User: How does a nanobody hold a site where greasy side chains lie among charged ones and backbone groups need hydrogen-bond partners? The target is the leucine-responsive regulatory protein from Actinomycetes.

Target sequence: MTDLPKDVRGLDHIDLELLSLLRADGRMPNNALAERVGIAPSTCLTRIRRLREIGAIRGFHADVDPSWIGRPIQAMIAVRIRSDARDGIGKFAESLAGIPAVRDVYFISGNYDFLLHVAAADVDDLRSVITERLSGTRLIAGTETYLIFEHRRGG

Starting nanobody: QVQLVESGGGLVQAGGSLRLSCAASGFTSSNYYMWWYRQAPGKEREWVAAIYVEGGATWYADSVKGRFTISRDNAKNTVYLQMNSLKPEDTAVYYCNVLILGFNRPPESYWGQGTQVTVSA

Structure prediction before any mutation:
Amino acid sequence: MTDLPKDVRGLDHIDLELLSLLRADGRMPNNALAERVGIAPSTCLTRIRRLREIGAIRGFHADVDPSWIGRPIQAMIAVRIRSDARDGIGKFAESLAGIPAVRDVYFISGNYDFLLHVAAADVDDLRSVITERLSGTRLIAGTETYLIFEHRRGG
Amino acid sequence: QVQLVESGGGLVQAGGSLRLSCAASGFTSSNYYMWWYRQAPGKEREWVAAIYVEGGATWYADSVKGRFTISRDNAKNTVYLQMNSLKPEDTAVYYCNVLILGFNRPPESYWGQGTQVTVSA
């Protein structure tokens, strides 16, 4: 019994291969992508435009090591919201993403409500982010900090 | 009243070695990091080495990898920085820092007064 290629959310096997190639090298030229997946360059361009339009490709960005821009200290900060403040949690999540040191915000299950990936200039700057930008609000019940000394991107 | 006392600084010729010590007291947490930072005249303070006291894991700035070693003696609550193959560029005031991670609390950061290291050509 031979299975046909399976679609994922309306993406065919060519779309999925384009996503894989671009995830590995976002600057791969369109002609090279088209050749790799076996389609005409004009078709490749149209597929990539649609992948962006539907949100399968969220954008193209440099993967910058924060140590090269003066923020070598990285941490994951777990944040718990006060039980009496949970009605405003969505607005609070938006405000967290606006903090310059915050790289990513995750709304999570369990004993904490958020995980924040932050990058800071030094340990005093990291402490300042937590004490002044996080704990200075009336919404936070507690934080827990995990220093990150190595980060590897997986597949 | 967290106290950090650095010692072991001094004048040394290039290629030489020094061992810095930082004795820490006045806190009860077992979840903390000890750091060495340095600051040369006219420059910003920069981190040099870090150690997680319970696990012994260590990290180094690129400029000192292979030359400096951070270590600990938990019985004495003391952290050491063995500095080998010293260069004039290593001349700075070296500061000890403790970063105490509290459960459900913001971290606490405390600094020592610093110890001068001067490396002559």

Advisor: It has to cover the nonpolar surface while compensating polar groups for the water they lose. Every structure and outcome here is computed, and none is measured in an assay. Numbering is sequential along each chain, with no antibody scheme, and each candidate is compared with its parent, the best design so far.

User: Binder S109, in CDR3, hydrogen-bonds to target D124. Is the S109N variant predicted to lose affinity?

Advisor: Yes, predicted affinity is lost, so the parent stays. No reliable pose emerges to explain why.

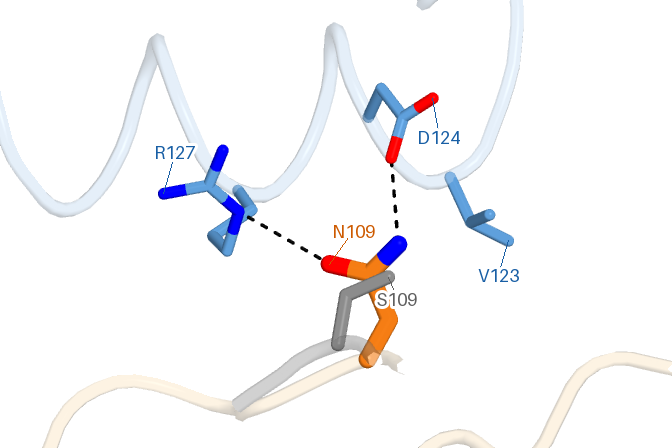
S109N, with the old side chain gray, the new one orange, and target V123, D124 and R127 blue. Here and below, any dashes link polar atoms that lie close in one sampled model; only those that persist from model to model count as bonds in the text.

User: Binder R105 makes a backbone-to-backbone hydrogen bond with target T143. Does R105G cost us any modelled binding?

Advisor: No, it gains modelled binding and is carried forward. The bond survives, since it needs no side chain. Glycine may let the loop settle more easily against the target strand.

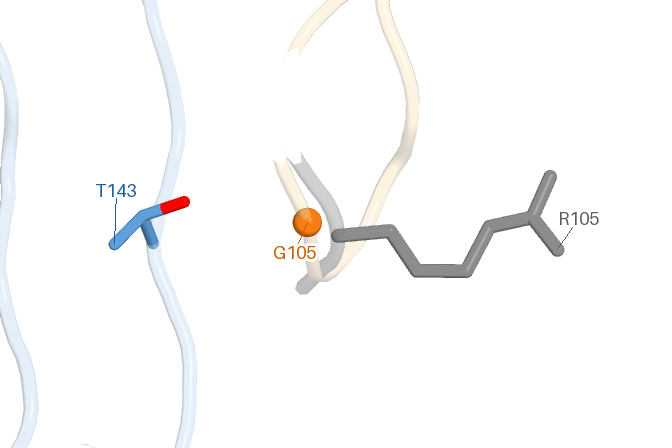
R105G beside target T143.

User: Binder G105 bonds to target T143, P106 rests on target I130 and T131, and S109 bonds to target D124. Would you expect G105R, P106I and S109G to help engagement?

Advisor: No, they should hinder it, and the parent stays. The pose is uncertain, and no single mutation can be blamed, though G105R undoes the previous gain.

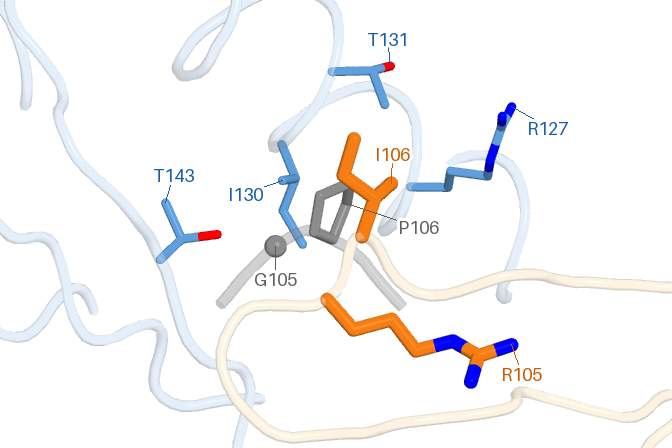
P106I and G105R with target R127, I130, T131 and T143.

User: Binder F103 grazes target Y112, T143 and E144, while E108 brushes target R127. Is predicted binding enhanced by F103K with E108S?

Advisor: No, it is essentially unaltered in the prediction, so neither is kept. K103 grazes only target T143, and S108 still brushes target R127. Both positions seem peripheral.

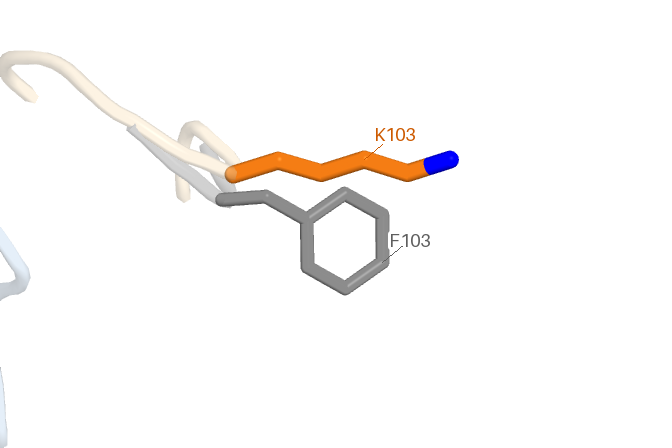
F103K, with no target residue near enough to draw.

User: Binder L99 lies against target V123 and L147, E108 skims target R127, and S109 bonds to target D124. Does a candidate with L99T, E108S and S109N lose computed affinity?

Advisor: No, it gains computed affinity and becomes the parent. N109 keeps the bond to target D124, nestles against target V123 and bonds to its backbone. T99 only grazes that valine, while S108 still skims target R127, which binder P106 now meets. Since S109N alone did harm, asparagine may need the altered loop around it.

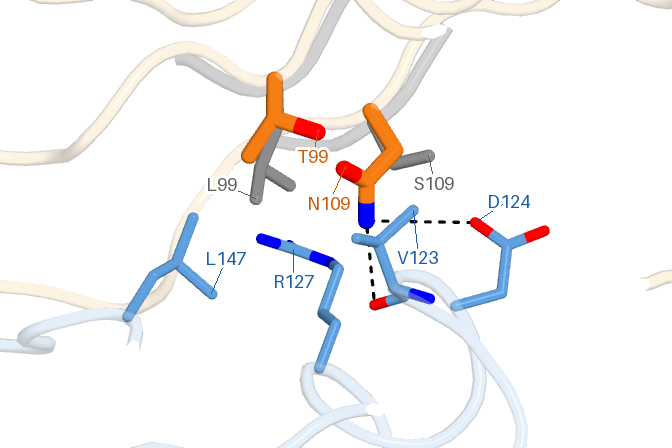
S109N and L99T with target V123, D124, R127 and L147.

User: Binder W35, in CDR1, contacts target I73, V123, L147 and F149. Does W35T cost us anything in predicted binding?

Advisor: Yes, the predicted loss is large, so W35 stays. Threonine makes no lasting contact, binder Y37 leaves target D122, and binder R45 loses its salt bridges to target D122 and D124. The broad ring probably fills the hydrophobic patch and seats the neighboring framework.

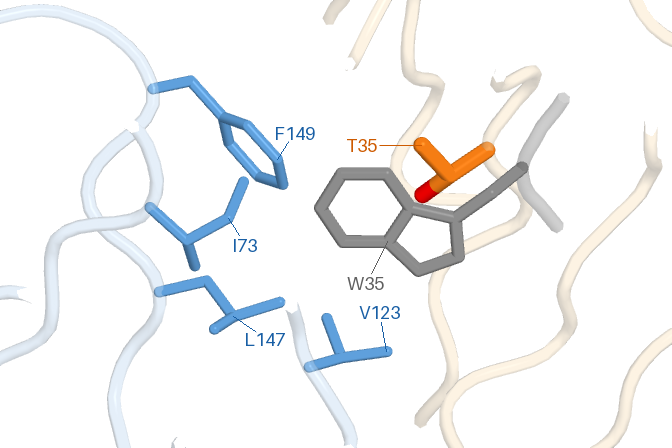
W35T with target I73, V123, L147 and F149.

User: Binder L101 grazes target T145. Binder P107 rests on that threonine, and its backbone bonds to target R127. Would you expect L101R with P107A to help?

Advisor: No, they should hinder engagement severely, and both are dropped. Without a dependable pose, a looser loop or a badly placed charge is only a guess.

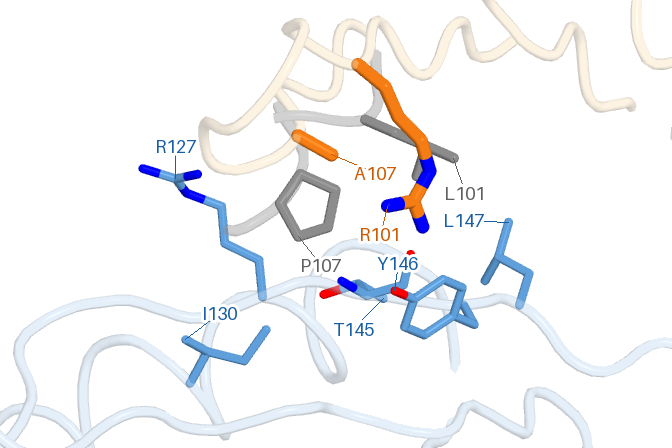
L101R and P107A laid onto the parent's pose, with target R127, I130, T145, Y146 and L147.

User: Binder A50, in CDR2, touches target F149, and P107 still meets target R127 and T145. Is modelled binding enhanced by A50G with P107T?

Advisor: No, modelled binding is greatly diminished, and the parent stands. No trustworthy pose emerges. Both mutations add backbone freedom, which may be costly, but their effects cannot be separated.

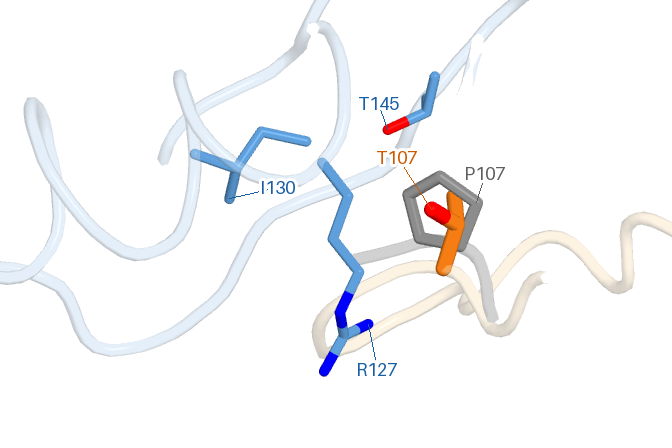
P107T laid onto the parent's pose, with target R127, I130 and T145.

User: Binder G55, in CDR2, has no lasting target contact. Is G55T predicted to lose affinity?

Advisor: No, it gains predicted affinity and is kept. Threonine makes no lasting contact either, so the contacts do not explain the gain.

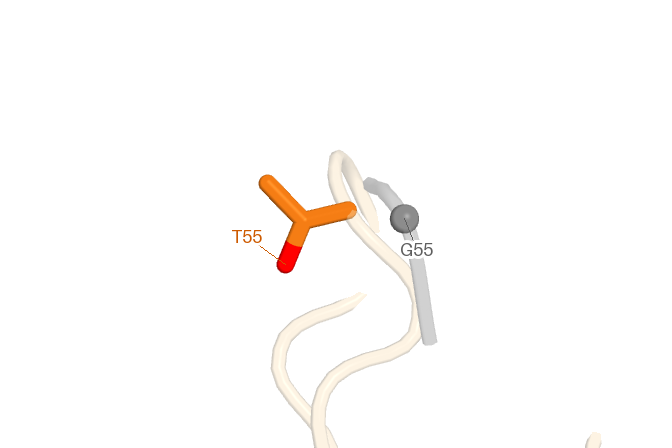
G55T, with no target residue close enough to show.

User: Binder W59 leans on target F149, and L101 brushes target T145. Does W59F with L101S cost us computed binding?

Advisor: Yes, computed binding is lost, and neither is kept. F59 still meets target F149, while S101 has no stable contact. Less nonpolar surface at either position could be responsible.

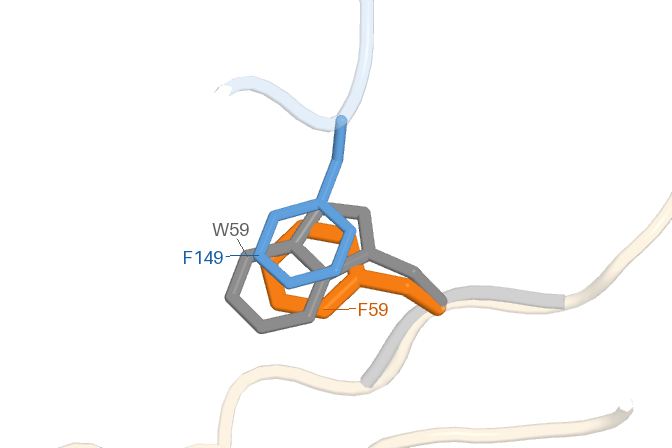
W59F beside target F149.

User: In this parent, binder F103 has no persistent target contact. Would you expect F103K alone to help?

Advisor: No, predicted engagement seems unaffected, so the parent stays. Lysine merely skims target Y112, T143 and E144, with no salt bridge.

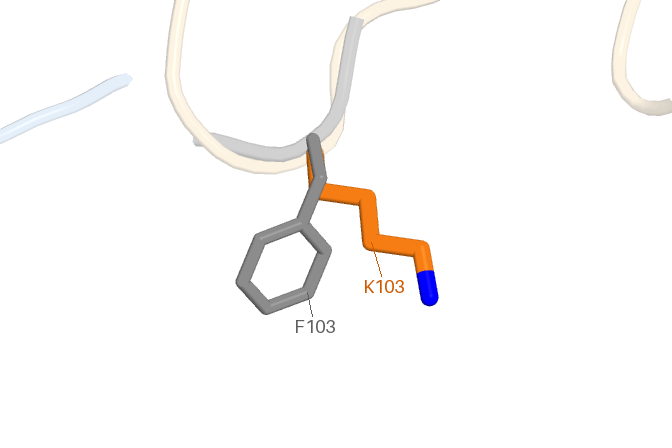
F103K, with no target residue within drawing distance.

User: Binder G105 bonds to target T143, S108 grazes target R127, and N109 bonds to target V123 and D124. Is predicted binding enhanced by G105R, S108E and N109S?

Advisor: No, predicted binding is sharply diminished, and the parent stays. Positions 105 and 108 keep their contacts, but S109 lacks the bond to the backbone of target V123. Binder Y37 loses its bond there too, W35 leaves target L147, and R45 loses target D122, although P107 gains target T145. The loop seems to influence how the whole binding face sits.

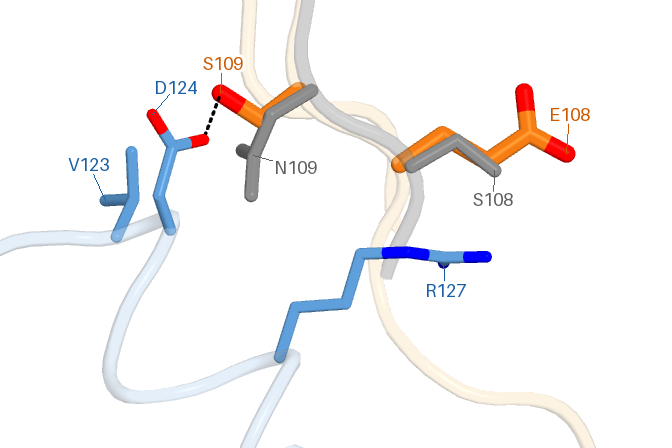
N109S and S108E with target V123, D124 and R127.

User: Binder N97, at the base of CDR3, lightly touches target V123. Does N97V lose modelled affinity?

Advisor: No, it gains modelled affinity and is carried forward. The touch remains light, and binder W111 stops resting on target V123. Valine may suit these nonpolar surroundings, but the contacts offer no clear explanation.

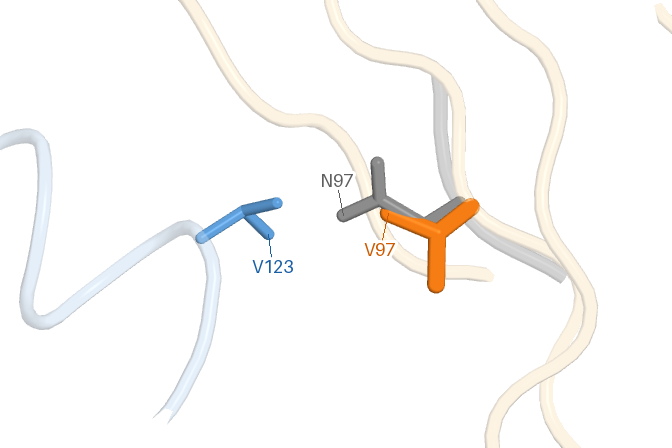
N97V beside target V123.

User: Binder Y32 and F103 both lack stable target contacts. Does Y32S with F103K cost us any predicted binding?

Advisor: No, this candidate gains predicted binding and becomes the parent. S32 has no lasting contact, and K103 skims target Y112, T143 and E144. Binder L101 now lies against target T145 and L147, and N104 bonds to the backbone of target T143. F103K alone was neutral earlier, which suggests an indirect effect of Y32S or of the combination.

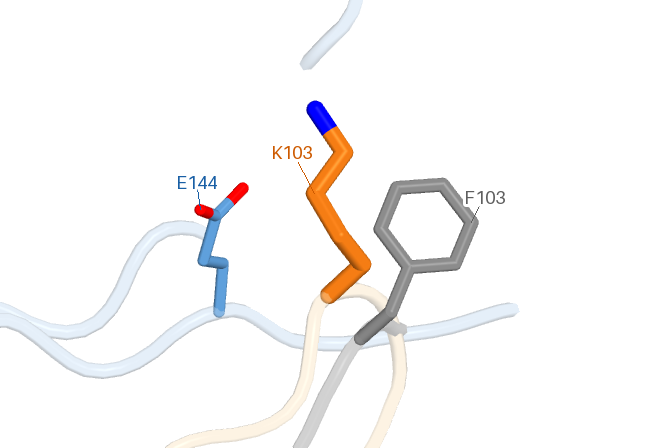
F103K beside target E144.

User: Binder W35 spans target I73, V123, L147 and F149, while N104 bonds to target R80 and T143. Would you expect W35F with N104H to help?

Advisor: No, they should hinder engagement, so both are dropped. F35 misses target I73, and H104 loses its hydrogen bonds, only grazing target R80, G142 and T143. Binder W47 also leaves target P72, and P107 leaves target L126. The smaller ring, the lost bonds or both could account for it.

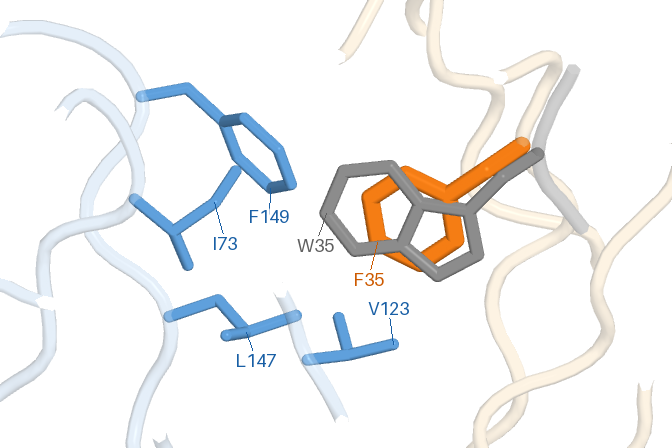
W35F with target I73, V123, L147 and F149.

User: Binder Y33 covers target L147 and F149, and T99 brushes target V123. Binder P107 rests on target L126 and R127, bonding to the latter. Is computed binding enhanced by Y33E, T99S and P107E?

Advisor: No, computed binding is greatly diminished, and the parent stands. There is no credible pose, but placing carboxylates against nonpolar surface is a plausible penalty.

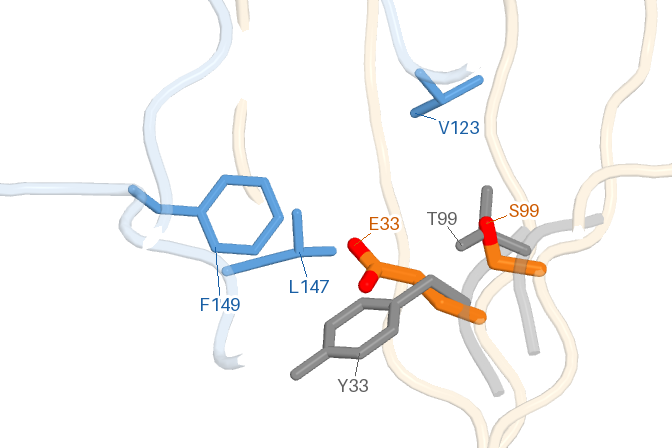
Y33E and T99S laid onto the parent's pose, with target V123, L147 and F149.

User: Binder T99 grazes target V123, G105 bonds to target T143, and N109 bonds to target V123 and D124. Does a candidate with T99L, G105R and N109S lose predicted affinity?

Advisor: Yes, much predicted affinity is lost, so the parent stays. L99 regains target V123 and L147, P107 meets target I130, and W111 meets target V123. However, binder R105 and N104 lose their bonds to target T143, S109 bonds only to target D124, and the prolines lose some packing on target L126 and R127. The added packing apparently cannot offset these losses.

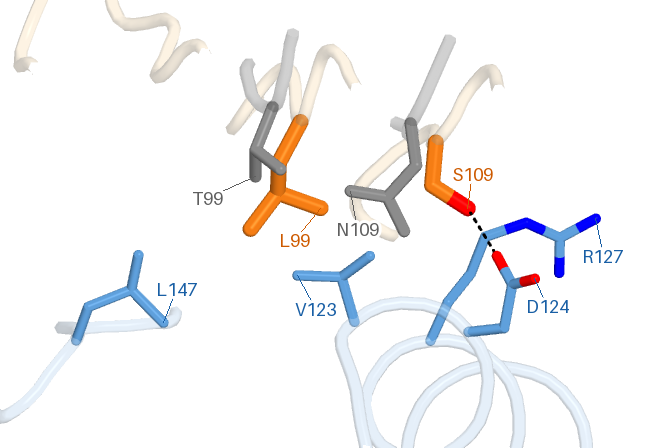
N109S and T99L with target V123, D124, R127 and L147.

User: Which design comes out best, and what does this target want?

Advisor: The best carries Y32S, G55T, N97V, L99T, F103K, R105G, E108S and S109N. It is predicted to bind far better than the start, with a confidently modelled interface.

Final sequence: QVQLVESGGGLVQAGGSLRLSCAASGFTSSNSYMWWYRQAPGKEREWVAAIYVETGATWYADSVKGRFTISRDNAKNTVYLQMNSLKPEDTAVYYCVVTILGKNGPPSNYWGQGTQVTVSA

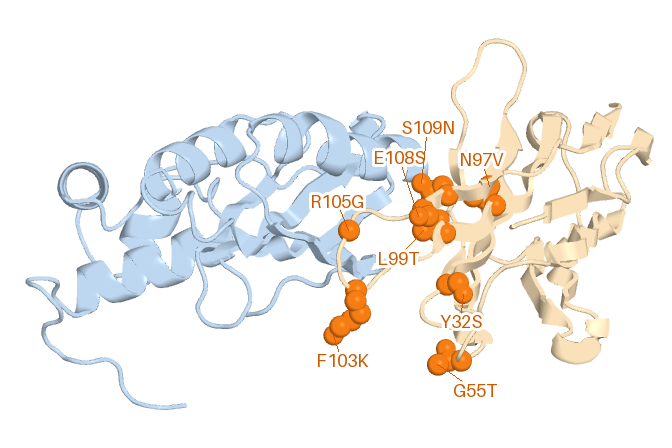
The whole final complex, with the target pale blue, the binder pale orange and the changed side chains as orange spheres.

The predictions favor aromatic cover for the hydrophobic patch of target P72, I73, V123, L147 and F149. Binder W35 has the clearest support, joined by Y33, Y37, W47 and W59, with nonpolar A50 and L101 alongside. Target D122 and D124 pair with positively charged binder R45, and W111 adds a hydrogen bond to the latter.

In CDR3, they favor N104 and G105 for bonding to target T143, and prolines at 106 and 107 against the target helix. Binder N109 reaches target V123 and D124, but is favored only in a loop that also carries T99, G105 and S108. T55 and V97 help for unclear reasons, and position 103 accepts phenylalanine or lysine.

The predictions argue against shrinking W35 or restoring R105 and S109 together. Replacing either proline also looks risky, although each such candidate carries other mutations too.